Student: How does a small protein grip a surface where greasy and aromatic side chains lie among charged ones, many of them arginines? That is the problem posed by this site on a CheY-like chemotaxis protein from Povalibacter.

The target sequence is: MKVLIIDDHAPTRALISTWIRSLATEVREISNGRDGLSVCATFKPDIVTLDLRMRLMDGFDTLQALRAQYPDLHVVIVTQADFPDLRRKAAELGAAFFIPKDELRMLRWYLERELQRRSASVG

The starting design, a 68-residue minibinder, is: SVMEELEERLRAAAEQGDAEAFKETADRLFDYFERRYPSPADAAEEKYQLMKRIVRYEQQLEEVLARQ

The predicted pose of the binder on its target:
Amino acid sequence: MKVLIIDDHAPTRALISTWIRSLATEVREISNGRDGLSVCATFKPDIVTLDLRMRLMDGFDTLQALRAQYPDLHVVIVTQADFPDLRRKAAELGAAFFIPKDELRMLRWYLERELQRRSASVG
Amino acid sequence: SVMEELEERLRAAAEQGDAEAFKETADRLFDYFERRYPSPADAAEEKYQLMKRIVRYEQQLEEVLARQ
Repeated sequence: MKVLIIDDHAPTRALISTWIRSLATEVREISNGRDGLSVCATFKPDIVTLDLRMRLMDGFDTLQALRAQYPDLHVVIVTQADFPDLRRKAAELGAAFFIPKDELRMLRWYLERELQRRSASVG
Repeated sequence: SVMEELEERLRAAAEQGDAEAFKETADRLFDYFERRYPSPADAAEEKYQLMKRIVRYEQQLEEVLARQ
């Protein structure tokens, strides 16, 4: 399972990577939405974690572009803001799930489950 | 309801330190929810709150196992 982390804050990217590294075959970190969109064409991640608060490009704009270009890609929001309206908007734009940065155990659980589903593809 | 029964079983598995039953029950609970609400936008808040509870029960399980 290949994971791409899109977040413009290096300590946060490192923390996310620490929580998920044992579940991933390859992890790549990108600091902005434009580079993240570009690298998906060659890296071909199974899952993207996306921060909504990035300085260069609105995280929702990045989510919309990812969904438009890669409709089968699982995009999981991992962000500091934790409001129901943000969760609803992210889901409406096609995010697979929403996880606050102070609840990274939820991210680990989500990825463990997704890994099991891919491993159990006998039927 | 099926959801309520599964969540009760999940809580019980955590309290008993039964990691295998916990994992199986948590997977069934989340799968049941996803089958009922297949669109990411449908019941998004409820799905978020459900996972938040599952993770809290998992922390309880880990605390119980640490005492054994």

Tutor: It has to cover the nonpolar surface while finding partners for the surrounding charges. All structures and binding effects here are computational predictions, with no experimental measurements behind them.

At the start, the binder's helix 3 runs across the site. Its Y48, M51, I54 and V55 together cover the target's P100, F97, M106 and W109, while its E45 and E62 pair with the target's R87 and R105. Binder helix 2 meets the target around W109 and R113. Each variant is compared with the current lead, initially this design.

Student: What does E58->F do in binder helix 3?

Tutor: It ranks lower. The glutamate sits near the target's E112, so removing a like charge might seem helpful, but the phenylalanine only grazes the target's R105. Elsewhere, the binder's A26 gains contact with target W109, while its M51 loses target Y110. The ring apparently finds little to bury itself against at this charged edge.

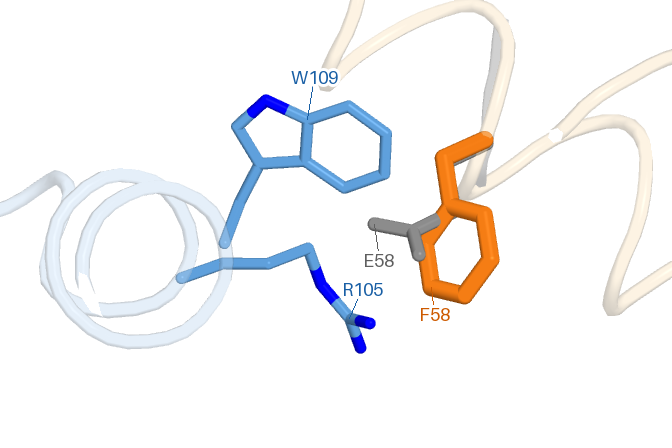
E58->F beside target R105 and W109, with the old side chain in gray, the new one in orange and target residues in blue. Dashes in these pictures mark polar contacts in a single prediction; the text goes by what most predictions agree on, which may be fewer bonds.

Student: And reversing a charge in helix 2, with E34->K?

Tutor: The ranking is about the same. Glutamate forms salt bridges with the target's R113 and R117, whereas lysine pairs with its E114 and sits near the like charge of R117. The binder's D31 also loses its bridge to R113, among other shifts. With both charges on offer here, one pairing may substitute for another. The lead keeps E34.

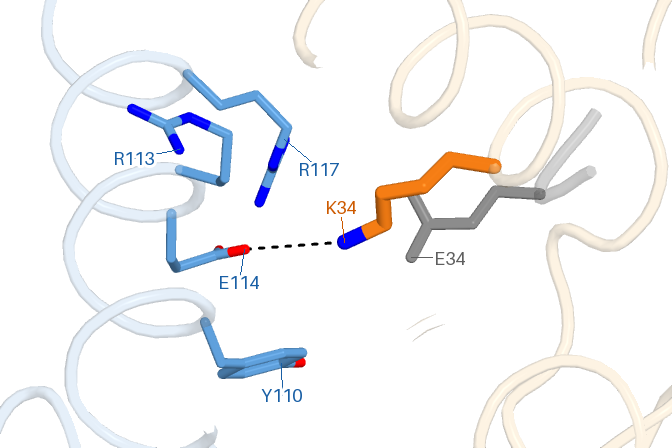
E34->K with target Y110, R113, E114 and R117.

Student: What about L29->A, also in helix 2?

Tutor: Predicted affinity hardly moves. Neither side chain makes steady contact with the target, which probably explains the indifference. The substitution is not kept.

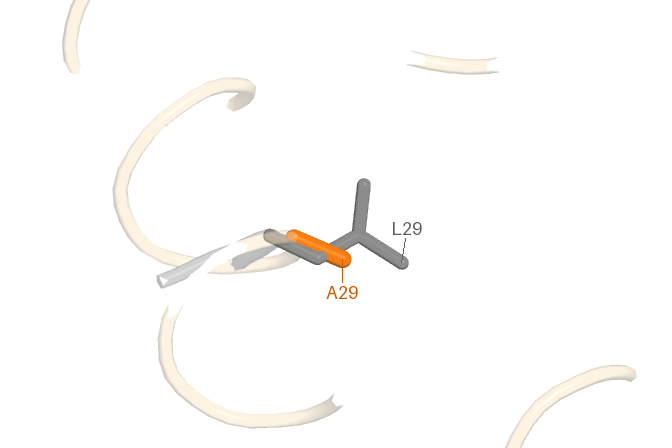
L29->A, with no target residue close enough to be drawn.

Student: How does E45->K fare in helix 3?

Tutor: It brings a large predicted loss. The glutamate rests against the target's P84 and forms a salt bridge with R87, and lysine holds neither contact. A positive charge facing that arginine probably replaces attraction with repulsion.

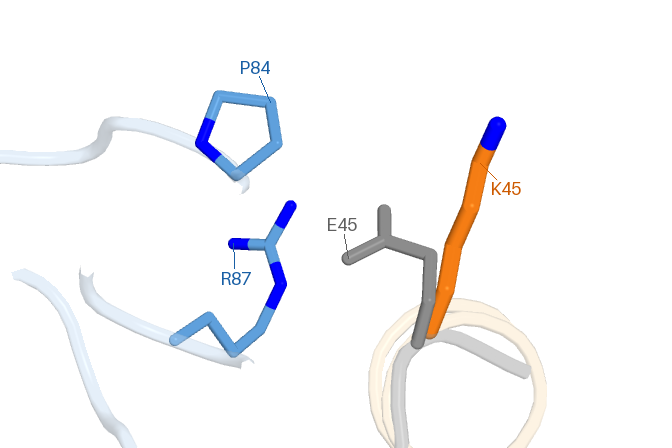
E45->K with target P84 and R87.

Student: What happens with A26->L in helix 2?

Tutor: Predicted affinity falls. Alanine just brushes the target's W109, and leucine makes fuller contact with it. But the binder's A41, Y48 and M51 lose their contacts with the target's E92, M106 and Y110, respectively. The added bulk may shift how the whole binder sits, costing more than it earns locally.

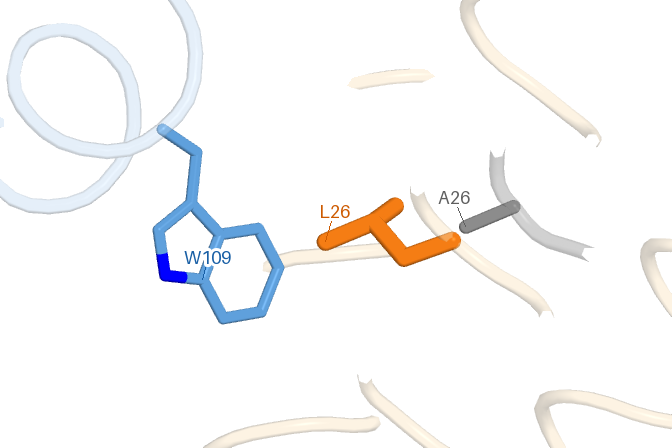
A26->L with target W109.

Student: And E45->S, in helix 3?

Tutor: This ranks lower, though less severely than lysine. Serine gives up the salt bridge and the contact with target P84, and scarcely reaches R87. Since it adds no positive charge, the missing acid itself seems to matter.

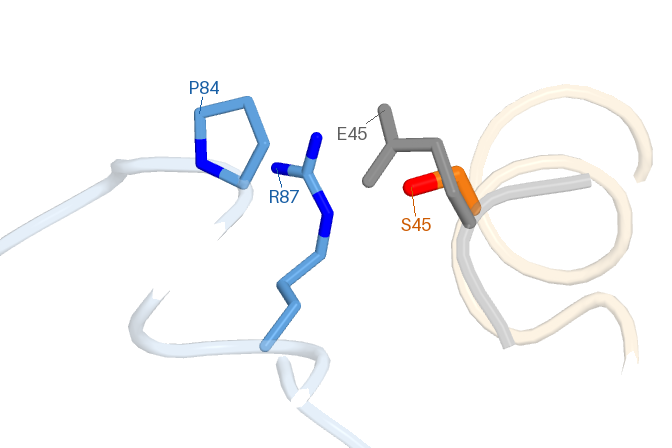
E45->S with target P84 and R87.

Student: What does E45->I do at that position?

Tutor: Predicted affinity falls sharply. The complex has no reliably predicted arrangement, so there are no new contacts to interpret. Chemically, a branched hydrocarbon cannot replace glutamate's pairing with the target's R87, which may be part of the reason.

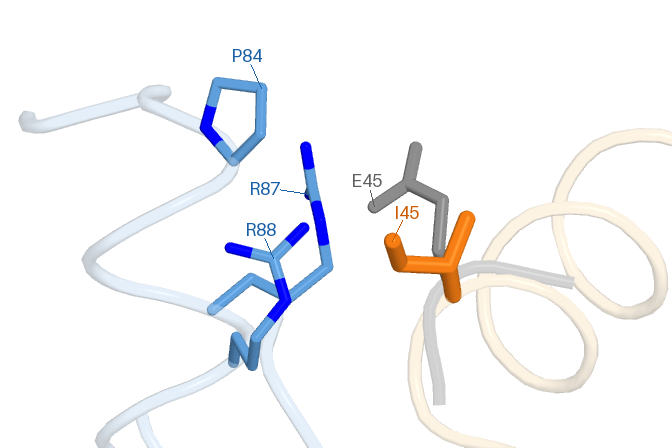
E45->I with target P84, R87 and R88.

Student: How about the flexible side chain of A26->M in helix 2?

Tutor: The result is a predicted loss. Methionine reaches the target's M106 and W109, well beyond alanine's light touch. However, the binder's Y48 exchanges target M106 for F98, and its M51 again loses Y110. Both larger residues at position 26 disturb the same helix 3 contacts, suggesting that a small one lets the binder settle better.

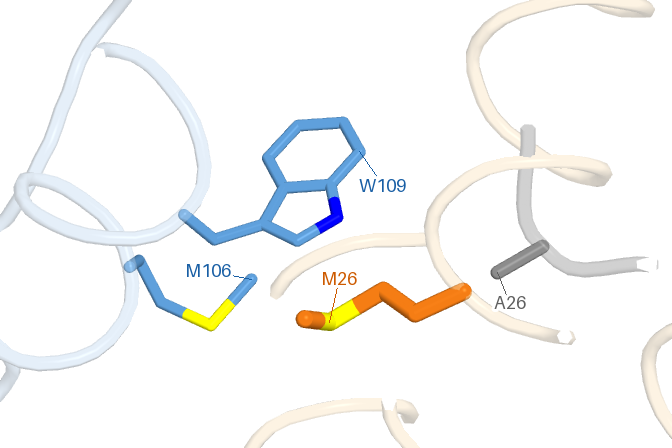
A26->M with target M106 and W109.

Student: What if an acid in helix 3 is shortened, with E62->D?

Tutor: It ranks level with the current lead. Aspartate preserves the salt bridge to the target's R105, and the binder's A26 picks up contact with target W109. The long, flexible arginine can presumably meet either acid. E62 stays.

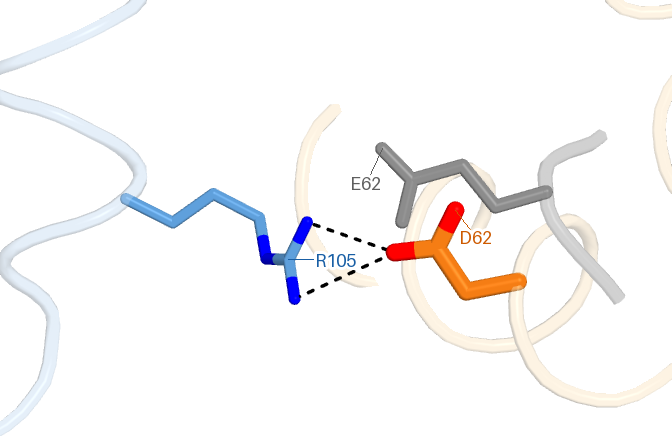
E62->D with target R105.

Student: What comes of A44->P, near the start of helix 3?

Tutor: That gives a predicted gain. Alanine only skims the target's A91, while the proline ring sits against it. The binder's A41 loses contact with target E92, and its E58 no longer lies near the like charge of target E112. Proline is often tolerated in a helix's first turn, so it may add a snug nonpolar contact while stiffening the backbone. This variant becomes the current lead.

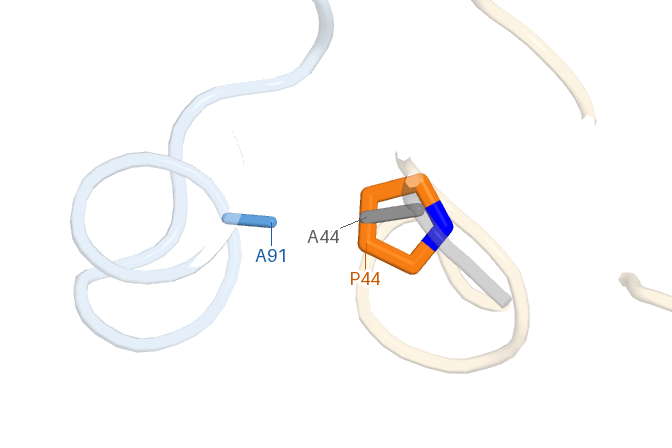
A44->P with target A91.

Student: With that proline in place, what does Y48->W do in helix 3?

Tutor: The prediction is essentially unchanged. Both rings lie against the target's R87, P100 and M106. Tyrosine's hydrogen bond to target D82 gives way to one from tryptophan to the backbone of F98, and the binder's K23 gains contact with target W109. It looks like an even trade between aromatics that can each donate a hydrogen bond. Y48 remains.

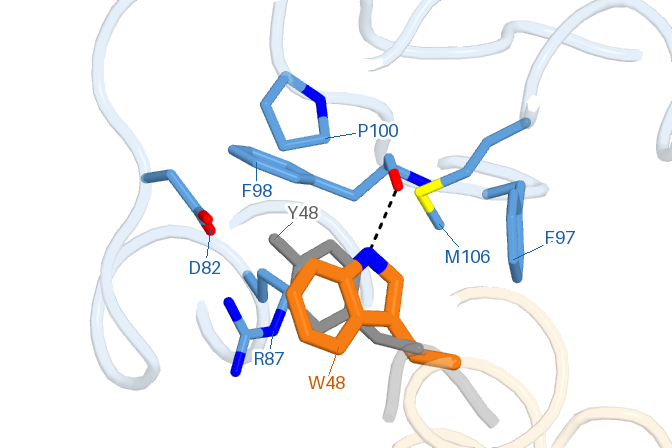
Y48->W with target D82, R87, F97, F98, P100 and M106.

Student: And E34->L, back in helix 2?

Tutor: The variant ranks lower. Leucine loses the salt bridges to the target's R113 and R117 and finds no lasting contact. The binder's K23 regains a hydrogen bond to target Q116, but its E58 returns to the vicinity of target E112. Since lysine is tolerated in the starting design, position 34 seems to need a charged partner for the target more than a particular sign of charge.

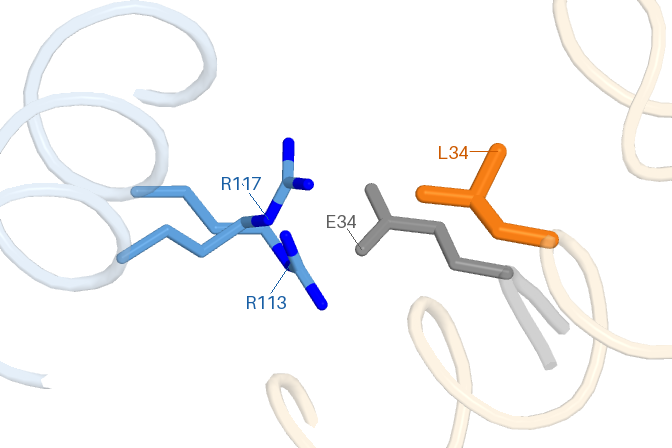
E34->L with target R113 and R117.

Student: What about its neighbor, with R35->K?

Tutor: There is no appreciable predicted gain or loss. The positive charge is conserved, and neither residue steadily engages the target, so little change is unsurprising. The lead keeps its arginine.

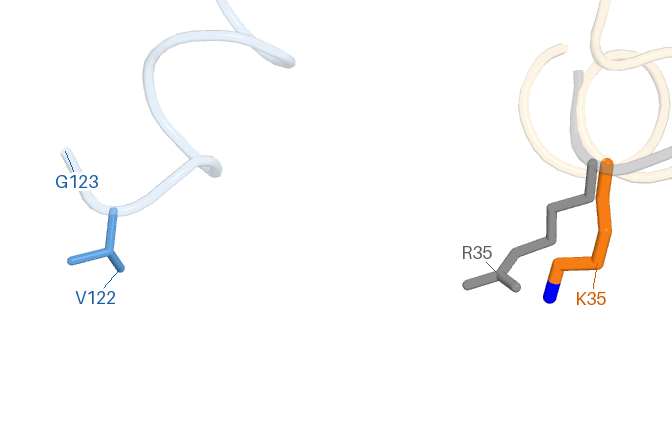
R35->K with target V122 and G123.

Student: How does E45->Y fare in helix 3?

Tutor: It ranks far lower. Tyrosine makes only glancing contact with the target's R87, where glutamate has a salt bridge. The binder's Y48 gains contact and a hydrogen bond with target E103, evidently without compensating. Basic, small polar, branched and aromatic replacements all fall short at position 45, which points to the charge pair as the requirement.

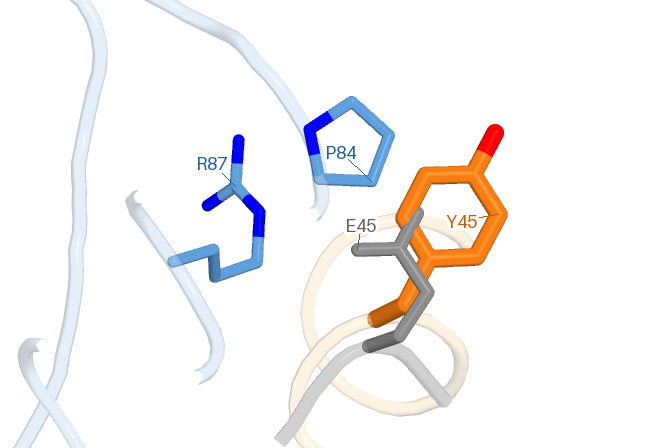
E45->Y with target P84 and R87.

Student: And E58->Y, farther along that helix?

Tutor: Predicted affinity drops. In the current lead, E58 has a different role from its starting one: it forms salt bridges with the target's R105 and R108, and both touches and hydrogen-bonds to W109. Tyrosine retains only the packing against W109. Losing that polar network plausibly explains the cost, and neither aromatic substitution here matches the acid.

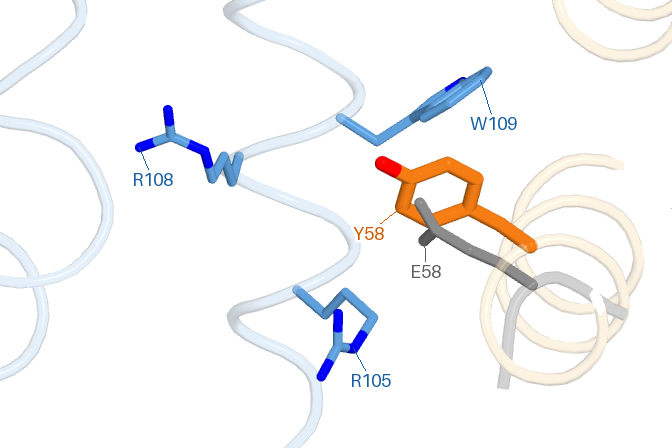
E58->Y with target R105, R108 and W109.

Student: What does V55->E do in helix 3?

Tutor: The predicted loss is large. Valine nestles against the target's R105 and M106, while the glutamate variant yields no trustworthy binding arrangement. A nearby arginine might make an acid look attractive, but this position also covers methionine. Burying a charge there is a likely problem, although no new contacts are available to confirm it.

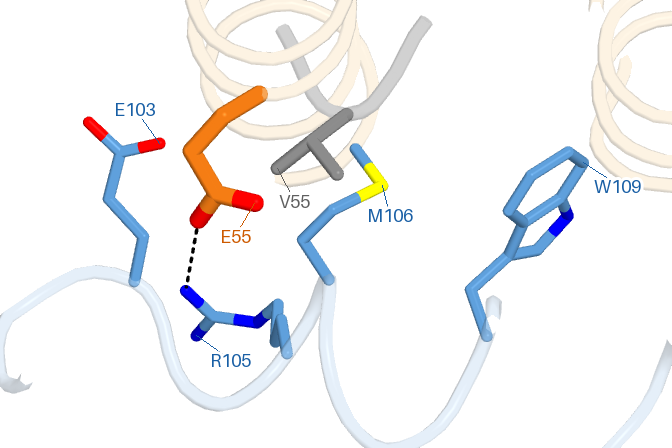
V55->E with target E103, R105, M106 and W109.

Student: And Q59->E, one turn along?

Tutor: Its rank is much the same as the lead's. Glutamate keeps glutamine's contact with the target's R105 and adds a salt bridge to it, while the binder's K23 hydrogen-bonds to target Q116. In the lead, R105 already pairs with the binder's E58 and E62, so another acid may have little to add. Q59 is retained.

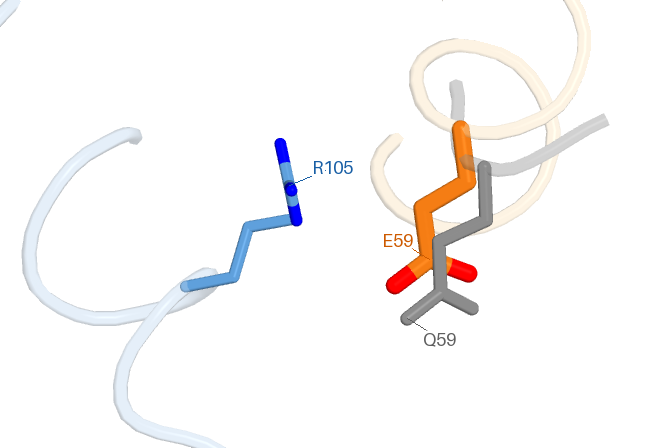
Q59->E with target R105.

Student: What happens with I54->V in helix 3?

Tutor: Predicted affinity rises substantially, and this variant becomes the current lead. Isoleucine and valine both lie against the target's W109, and the binder's Y48 gains contact with target F98. Removing one carbon may let the helix seat more comfortably, but the contacts alone do not explain so large a gain.

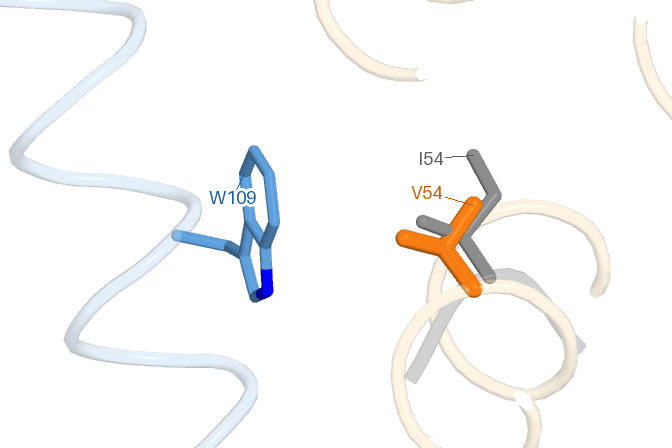
I54->V with target W109.

Student: Which design comes out best overall?

Tutor: The one carrying A44->P + I54->V. It ranks far higher than the starting design, and its interface is predicted with confidence.

Its sequence is: SVMEELEERLRAAAEQGDAEAFKETADRLFDYFERRYPSPADAPEEKYQLMKRVVRYEQQLEEVLARQ

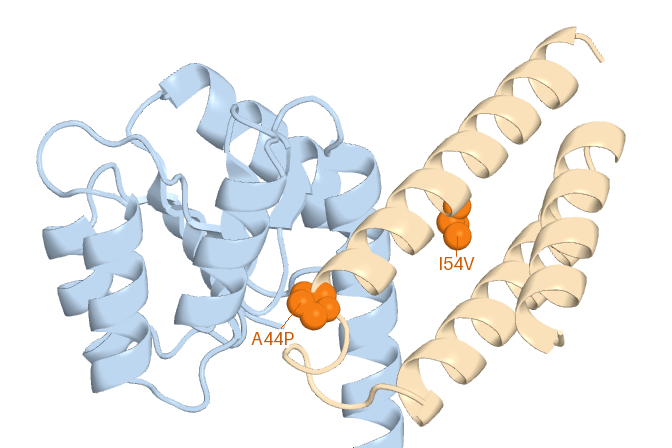
The final complex, with the target in pale blue, the binder in pale orange and the side chains that differ from the start as orange spheres.

Student: So what does this target want from a binder?

Tutor: The predictions favor a closely fitted nonpolar center with acids around it. On the binder, M51, V54 and V55 together cover the target's F97, M106 and W109, with valine preferred to isoleucine at 54. Position 48 suits an aromatic hydrogen-bond donor, either tyrosine or tryptophan, and proline at 44 fits against target A91. In helix 2, a small A26 and the ring of F30 flank target W109.

Around that center, the clearest predicted preference is for the binder's E45 opposite target R87. Its E58 serves target R105, R108 and W109, and either acid at 62 can pair with R105. The binder's D27, D31 and E34 meet target R113, although 34 also tolerates lysine.

The predictions argue against giving up the acid at 45, placing aromatics at 58 or leucine at 34, enlarging 26, and putting an acid at 55. They favor judging each side chain by how the whole interface fits around it, because an extra local contact or salt bridge need not raise predicted affinity.